Biochemist: The target is a Crp/Fnr family transcriptional regulator from Alphaproteobacteria.

Target sequence: MGSNELITDGLLRSGKWFSRLPKDIQAAMLTSGRMRQLVHREVLFEQESEASGLHAVIDGEIRIHRLVRSGSQFMMGIIRPGEWTGFLSCLDGLPHSYAGIGQSATKVFTVPRDSVLRIFERDVPTFRLLLEPELVISRKLSRHLTDLSTRSLAQRVASRLSELGRWAYSEDEGPITPLKQISQEELAASVGATRQRVNAILRDFQSREFLKLGYGSIVILNAEALESFASAD

Starting minibinder: SNSEEFEKLLKLFEKLFKKHEKDMPPDVRKIFKLMFKIARDSDADDDEDVFDLFLLFFRLFARYLKYIKKKKKKKK

Computed backbone of the complex, before any changes:
């Protein structure tokens, strides 16, 4: 086994979701997949295209986008090294509900849908592990619906920034990482407000040193302050 | 109780599944059969994930039925 294959296997086996899979399932996944190299902004899969399989990032990142109107995009989450995406389309066999796009030069390990289904159909406990990432997404959707009726716009912006700083399939665990290449227009769409109103809130957060604004980027400086602001009475 | 309401929903969706299963590819049929089994094996009173599991299952199933109805209309 070559040194690059050992590094790839080590990264994937240490992943939060992947490490909980039985070892024979892990081995089957690693044997069935293939590497793919993406250039900057290359599309891994398009919204409305046929289901492709599960994709793990080895190096770089994949951004998950949904077109909510003609020309407008909503950024759903970021897939980082050791993390997987594509679970929904594997489960229901429908066209992708979202697009996956390489943000930088990105290496991806893809297991085709047919292989995923063969591997996870072994027994009920194994198949339940394939559902777990989507259960996390369902809980996050429930929280967003509650927030719309109970929180101010500023609180919703703070909450959304905290979520985007985490891996999309993780419940409130792990560190919040800096956000790069996040447009204020996308953020505004996600909280149901105008870009102008969201910009005012972001400038206020910057003045409080919760975050720093750059060209097309938001760097979280104090994640605890953002989370406290989001949950304040 | 939650078990009685969930059992009624499961029976409804199982009936709809049987009505439409021949319109599904074999792999999709197997996936939904596994999902029905997981839903029936879940203990609504002891498993805090059960409600979220039912919501996920119903979303997937409803979306798929809608999709195959669209496919049939296009072929006519």
């Amino acid at each position: 086994m070559g040194s690059n294959e050992l590094i790839t296997d080590g990264l994937l086996r240490s992943g939060k979701w992947f490490s909980r899979l039985p070892k024979d399932i892990q081995a089957a996944m690693l044997t069935s997949g293939r590497m793919r190299q993406l250039v900057h902004r290359e599309v891994l899969f398009e919204q409305e295209s046929e289901a492709s399989g599960l994709h793990a990032v080895i190096d770089g990142e994949i951004r998950i986008h949904r077109l909510v109107r003609s020309g407008s995009q909503f950024m759903m989450g970021i897939i980082r090294p050791g993390e997987w995406t594509g679970f929904l389309s594997c489960l229901d066999g429908l066209p992708h509900s979202y697009a996956g796009i390489g943000q930088s030069a990105t290496k991806v390990f893809t297991v085709p849908r047919d292989s995923v289904l063969r591997i996870f159909e072994r027994d009920v406990p194994t198949f339940r592990l394939l559902l777990e990432p989507e259960l996390v997404i369902s809980r996050k959707l429930s929280r967003h619906l509650t927030d719309l009726s109970t929180r101010s716009l500023a609180q919703r912006v703070a909450s959304r920034l905290s979520e985007l700083g985490r891996w999309a399939y993780s419940e409130d665990e792990g560190p919040i990482t800096p956000l790069k290449q996040i447009s204020q227009e996308e953020l505004a769409a996600s909280v149901g407000a105008t870009r102008q109103r969201v910009n005012a809130i972001l400038r206020d957060f910057q003045s409080r040193e919760f975050l720093k604004l750059g060209y097309g980027s938001i760097v979280i400086l104090n994640a605890e302050a953002l989370e406290s602001f989001a949950s304040a009475d | 109780s939650n078990s009685e309401e969930f059992e009624k929903l499961l029976k409804l969706f199982e009936k709809l599944f049987k009505k439409h299963e021949k319109d599904m590819p074999p792999d999709v049929r197997k996936i939904f059969k596994l999902m029905f089994k997981i839903a029936r094996d879940s203990d609504a009173d002891d498993d805090e994930d059960v409600f979220d599991l039912f919501l996920l299952f119903f979303r997937l199933f409803a979306r798929y039925l809608k999709y195959i109805k669209k496919k049939k209309k296009k072929k006519k």

Structural biologist: All structures and binding outcomes here are computed predictions, not measurements.

Biochemist: Could p.Leu60Lys in the binder weaken the interaction with the target?

Structural biologist: Yes, it is predicted to. Leu60, on binder helix 3, rests against target Leu91 and Asp92, and the lysine variant has no reliable placement. A charge may be poorly tolerated in this partly hydrophobic spot. The starting design remains the current lead.

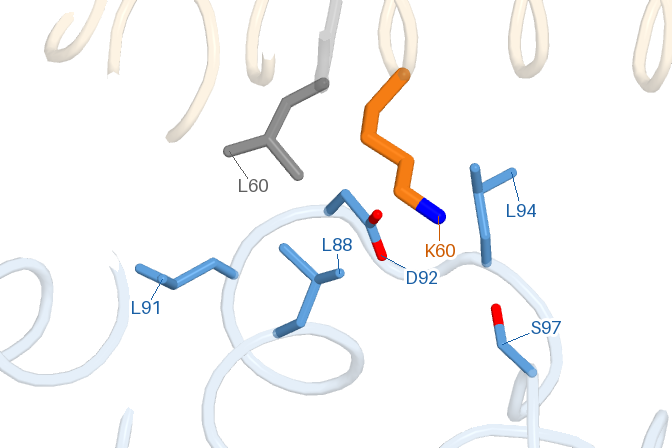
Binder p.Leu60Lys, with the old side chain gray, the new one orange, and target residues including Leu91 and Asp92 blue. These views use one predicted model apiece and draw its polar contacts as dashes; the text goes by what most predictions agree on, which may be fewer bonds.

Biochemist: Does the p.Ile38Thr + p.Leu53Ser variant hold on more tightly?

Structural biologist: Seemingly not; its predicted grip loosens. Ile38 on binder helix 2 meets target Val124, Phe127 and Arg128, while Leu53 on helix 3 meets target Leu135. With both made polar, the binding arrangement is uncertain. Lost hydrophobic packing is a plausible cause, though neither substitution is isolated.

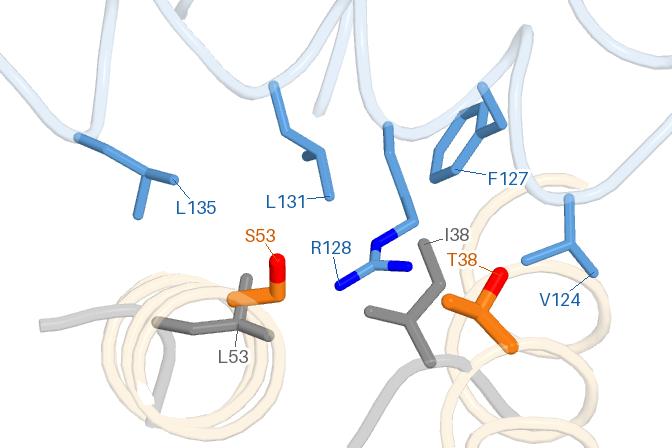
Binder p.Ile38Thr + p.Leu53Ser with target Val124, Phe127, Arg128 and Leu135.

Biochemist: Tell me what p.Leu34Glu + p.Met35Leu does to affinity.

Structural biologist: It lowers the predicted affinity. Both original helix 2 residues touch target Phe127, and binder Met35 also reaches target Leu91. The variant's contacts cannot be trusted, but I suspect a carboxylate sits badly beside that aromatic ring. The methionine replacement could also contribute.

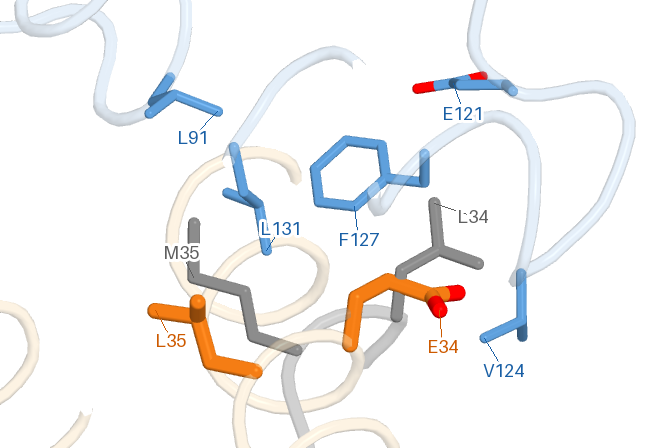
Binder p.Leu34Glu + p.Met35Leu with target Leu91 and Phe127.

Biochemist: Does p.Asp47Glu + p.Leu60Asp favour binding or disfavour it?

Structural biologist: Disfavours it, according to the prediction, which yields no dependable arrangement. Asp47 on binder helix 3 originally forms a salt bridge with target Arg128, and glutamate preserves that charge. Aspartate at 60 seems more disruptive, swapping a hydrophobic group for a negative charge near target Asp92, though this trial cannot separate the two.

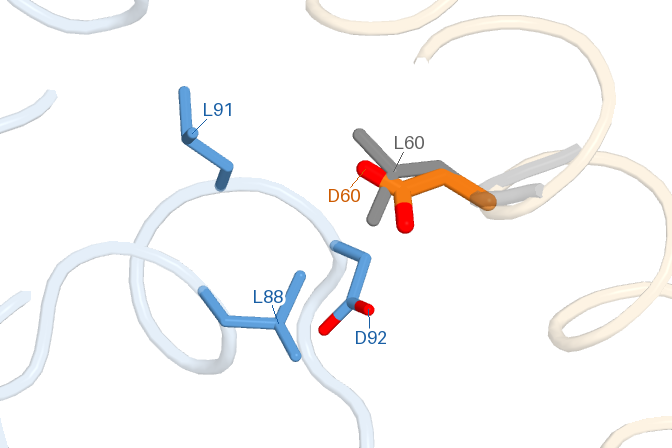
Binder p.Leu60Asp with target Leu88, Leu91 and Asp92.

Biochemist: Could p.Val28Thr weaken the interaction?

Structural biologist: Unlikely; it is predicted to strengthen it greatly. Val28 on binder helix 2 only grazes target Asp92 and Arg113. Threonine is similar in size but carries a hydroxyl, and it hydrogen-bonds to the Asp92 backbone, which may settle the binder's position. Elsewhere, binder Phe51 gains contact with target Ser142, binder Arg59 with target Ile137, and binder Arg63 hydrogen-bonds to target Ser89, although binder Ile31 and Met35 lose some packing. This becomes the current lead.

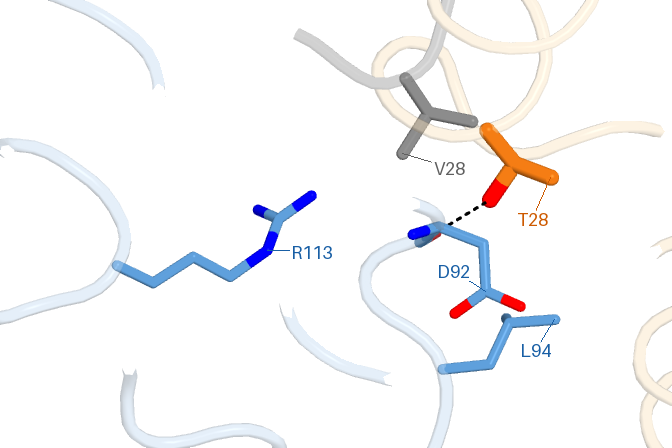
Binder p.Val28Thr with target Asp92, Leu94 and Arg113.

Biochemist: Does adding p.Leu60Ala make it hold on more tightly?

Structural biologist: Seemingly not; the modelled grip loosens sharply. In the current lead, Leu60 lies against target Leu88 and Asp92, whereas the alanine variant cannot be placed with confidence. Alanine adds no charge, so this position apparently needs enough bulk as well.

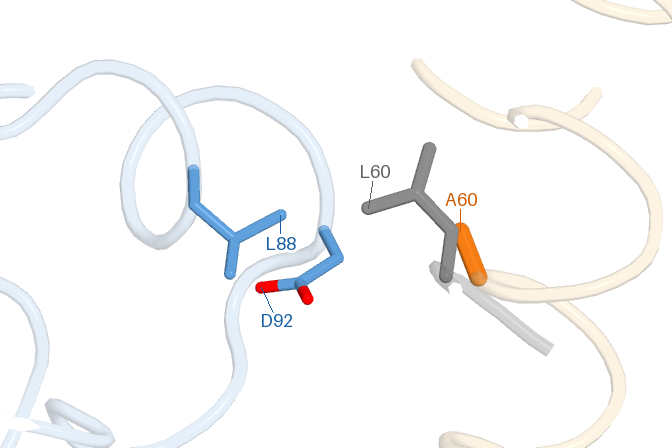
Binder p.Leu60Ala with target Leu88 and Asp92.

Biochemist: What does p.Phe51Tyr + p.Arg63Ala do to affinity?

Structural biologist: Predicted affinity falls steeply. On binder helix 3, Phe51 touches target Ser142. Binder Arg63 forms a salt bridge with target Asp92 and hydrogen-bonds to target Ser89, Ser97 and the backbone of Leu94 and Pro95. Alanine cannot supply that network, which may explain why no convincing complex emerges, though the tyrosine could share the blame.

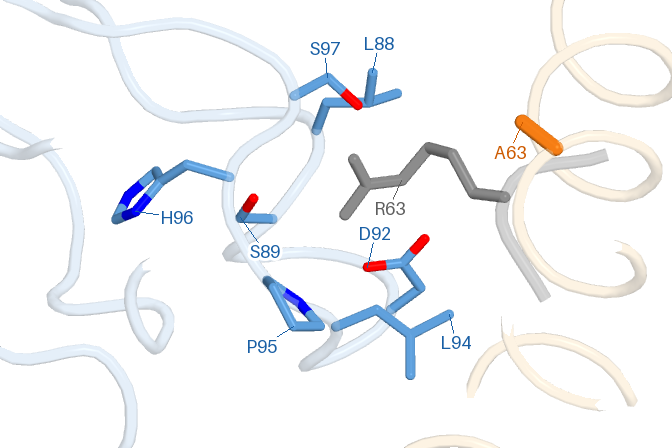
Binder p.Arg63Ala, laid onto the earlier design's pose, with target Ser89, Asp92, Leu94, Pro95 and Ser97.

Biochemist: Does p.Asp49Phe + p.Leu53Phe favour binding or disfavour it?

Structural biologist: Favours it, in the model. Position 49 on helix 3 trades a salt bridge with target Arg139 for packing against target Arg128 and Leu135. Binder Phe53 only skims Leu135, which the leucine contacted more fully. Binder Ile38 also gains target Leu131, and binder Ser42 hydrogen-bonds to target Arg128. Covering this hydrophobic surface may outweigh the lost charge pair. Both substitutions join the current lead.

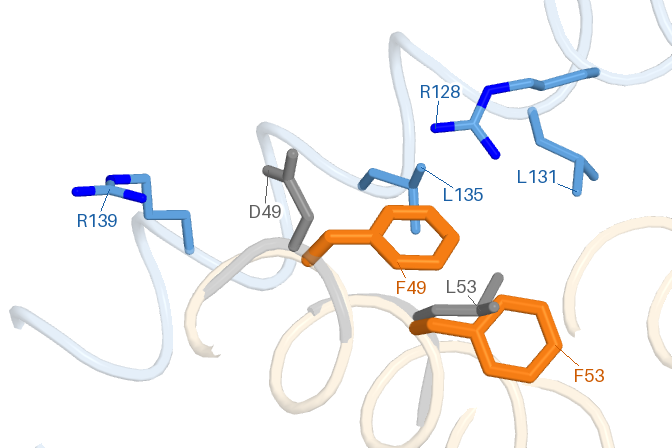
Binder p.Asp49Phe + p.Leu53Phe with target Arg128, Leu131, Leu135 and Arg139.

Biochemist: Could p.Lys30Arg + p.Glu48Arg weaken the interaction?

Structural biologist: Unlikely; it is expected to stay similar. Arginine at 30 on helix 2 keeps lysine's salt bridge with target Glu121. At 48 on helix 3, a bridge to target Arg139 gives way to neighbouring positive charges, while a bridge to target Glu171 appears. The current lead stands.

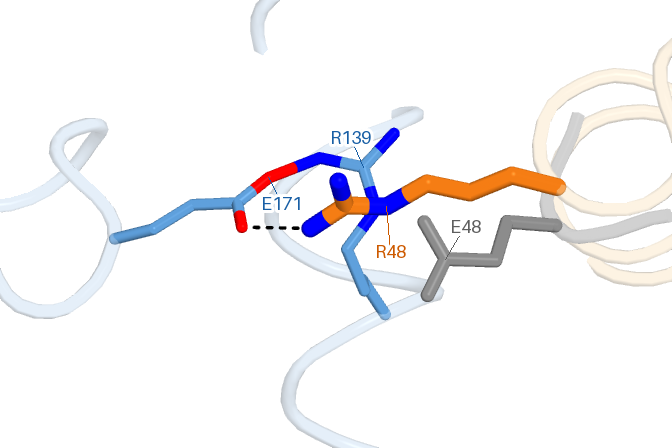
Binder p.Glu48Arg with target Arg139 and Glu171.

Biochemist: Does the p.Pro25Ile variant hold on more tightly?

Structural biologist: Seemingly not; its computed grip is far looser. This binder loop proline only brushes target Leu94, and isoleucine hardly reaches target Gly93. Packing shifts elsewhere, with binder Asp27 and Ile31 gaining target Leu117 and losing packing against target Arg113 and Leu91, respectively. The contacts don't explain so large a drop; perhaps proline's rigidity helps position helix 2.

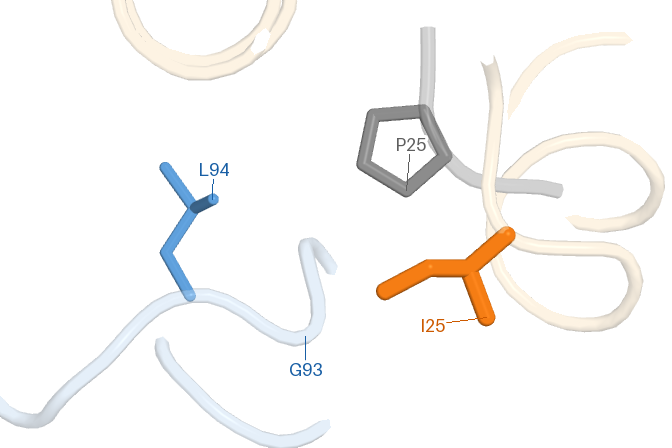
Binder p.Pro25Ile with target Gly93 and Leu94.

Biochemist: Tell me what p.Asp27His + p.Leu55Tyr does to affinity.

Structural biologist: Lowers it, by prediction. Histidine at 27 on helix 2 still touches target Arg113 but lacks aspartate's salt bridge. Tyrosine at 55 on helix 3 keeps leucine's contact with target Ser138 and adds target Leu141, while binder Arg59 loses target Ile137. The added packing may not repay the lost charge pair.

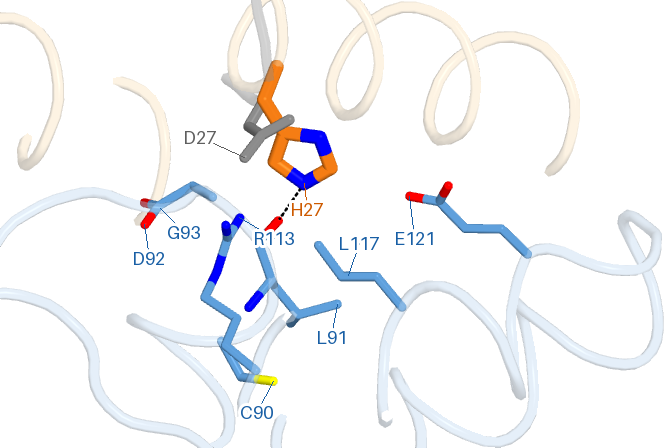
Binder p.Asp27His with target residues including Asp92, Arg113 and Leu117.

Biochemist: Is binding favoured or disfavoured by p.Ile31Val + p.Ile38Val?

Structural biologist: Favoured, the prediction says. Both helix 2 side chains shrink but stay hydrophobic. Val31 retains target Leu91, Asp92 and Phe127; Val38 keeps target Arg128 and Leu131 and exchanges Phe127 for Val124. Binder Asp41 and Asp52 gain target Val124 and Leu135, respectively, so the smaller residues may let the helices seat more snugly. The pair is carried into the current lead.

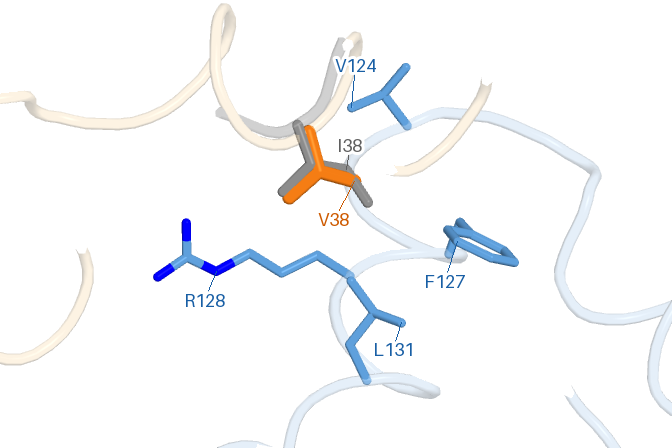
Binder p.Ile38Val with target Val124, Phe127, Arg128 and Leu131.

Biochemist: Could p.Glu48Arg by itself weaken the interaction?

Structural biologist: Unlikely; predicted binding stays similar, and the current lead is retained. The arginine still lies against target Arg139, with like charges replacing the salt bridge, and binder Leu34 loses target Glu121. That bridge seems to contribute little.

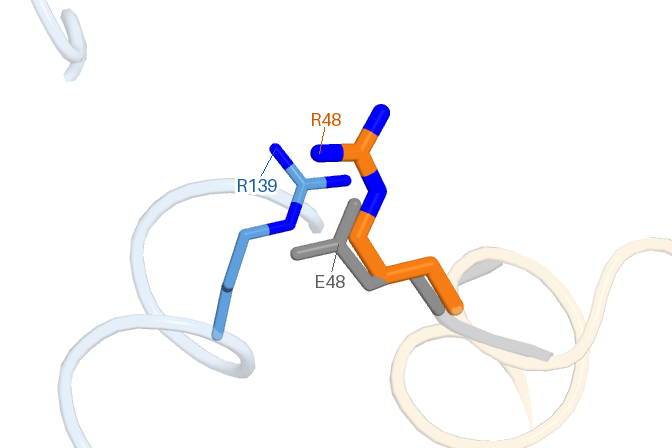
Binder p.Glu48Arg with target Arg139.

Biochemist: Does the p.Glu48Arg + p.Phe57Ile variant hold on more tightly?

Structural biologist: Seemingly not; its modelled grip is much the same. Binder Arg48 again gives up the bridge to target Arg139, and neither phenylalanine nor isoleucine at 57 on helix 3 touches the target consistently. Some packing shifts elsewhere, and neither substitution is kept.

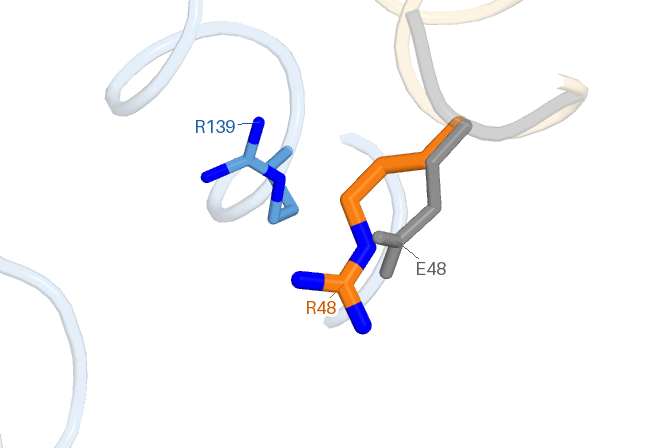
The binder's p.Glu48Arg substitution beside target Arg139.

Biochemist: What does p.Leu60Trp + p.Arg63Phe do to affinity?

Structural biologist: It greatly lowers the computed affinity. Tryptophan at 60 keeps target Leu88 and reaches Leu91, Leu131 and Glu134, but leaves Asp92. Phenylalanine at 63 makes no lasting contact, erasing arginine's polar network. Binder Thr28 also loses its backbone hydrogen bond, and binder Asp27 its salt bridge. Extra hydrophobic bulk apparently cannot replace these interactions.

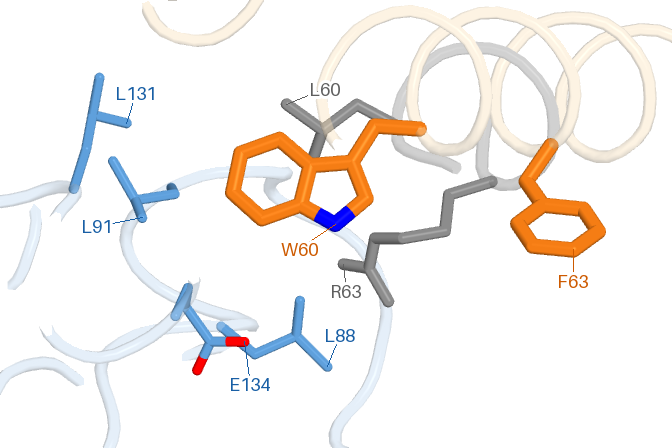
Binder p.Leu60Trp + p.Arg63Phe, with the old binder laid onto the new pose, beside target Leu88, Leu91, Leu131 and Glu134.

Biochemist: Does p.Leu60Met favour binding or disfavour it?

Structural biologist: Neither, it seems from the prediction. Methionine touches target Leu88 and Asp92 just as leucine does, consistent with a preference for a medium-sized hydrophobic side chain. The current lead keeps leucine.

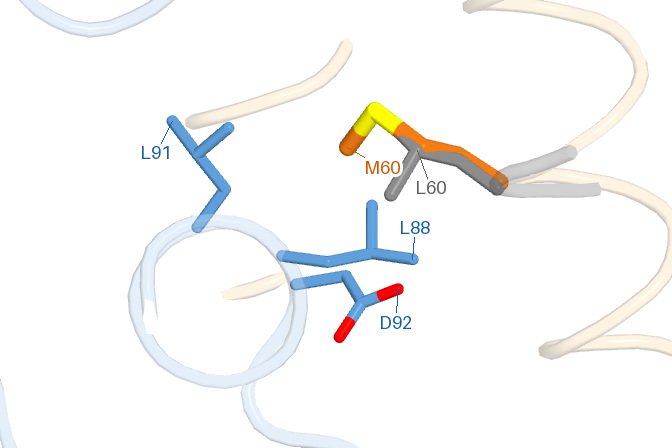
Binder p.Leu60Met with target Leu88, Leu91 and Asp92.

Biochemist: Which design comes out best overall?

Structural biologist: The one carrying p.Val28Thr + p.Ile31Val + p.Ile38Val + p.Asp49Phe + p.Leu53Phe. Its predicted binding is far better than the starting design's, and its interface is modelled with confidence.

Final sequence: SNSEEFEKLLKLFEKLFKKHEKDMPPDTRKVFKLMFKVARDSDADDDEFVFDFFLLFFRLFARYLKYIKKKKKKKK

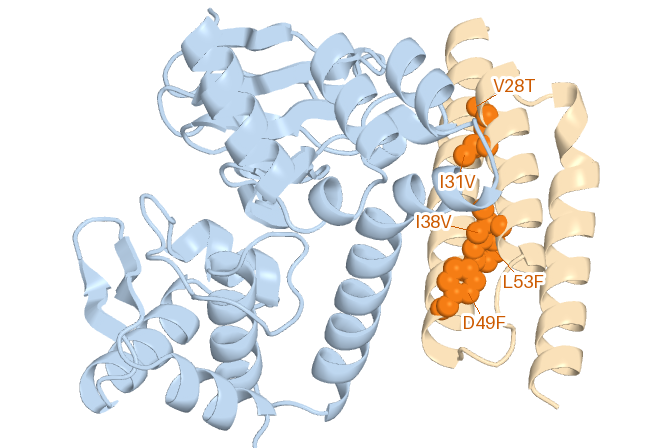
The whole final complex, with the target pale blue, the binder pale orange and side chains that differ from the start as orange spheres.

Biochemist: So what does this target want from a binder?

Structural biologist: The predictions favour polar anchors around target Asp92. On the binder, that means threonine at 28 to bond with its backbone, arginine at 63 to pair with its charge, and aspartate at 27 facing target Arg113. Only the threonine's contribution is isolated by a single substitution.

They also favour well-sized hydrophobic residues: leucine or methionine at binder position 60, valines together at 31 and 38, and phenylalanines together at 49 and 53, near target Leu135. Binder position 48 tolerates either charge.

They argue against a charged or tiny residue at 60 and against replacing binder Pro25 with isoleucine. From the paired substitutions, they also discourage removing binder Arg63 or putting polar side chains at 34, 38 and 53, which face the target's hydrophobic surface from Val124 to Leu135.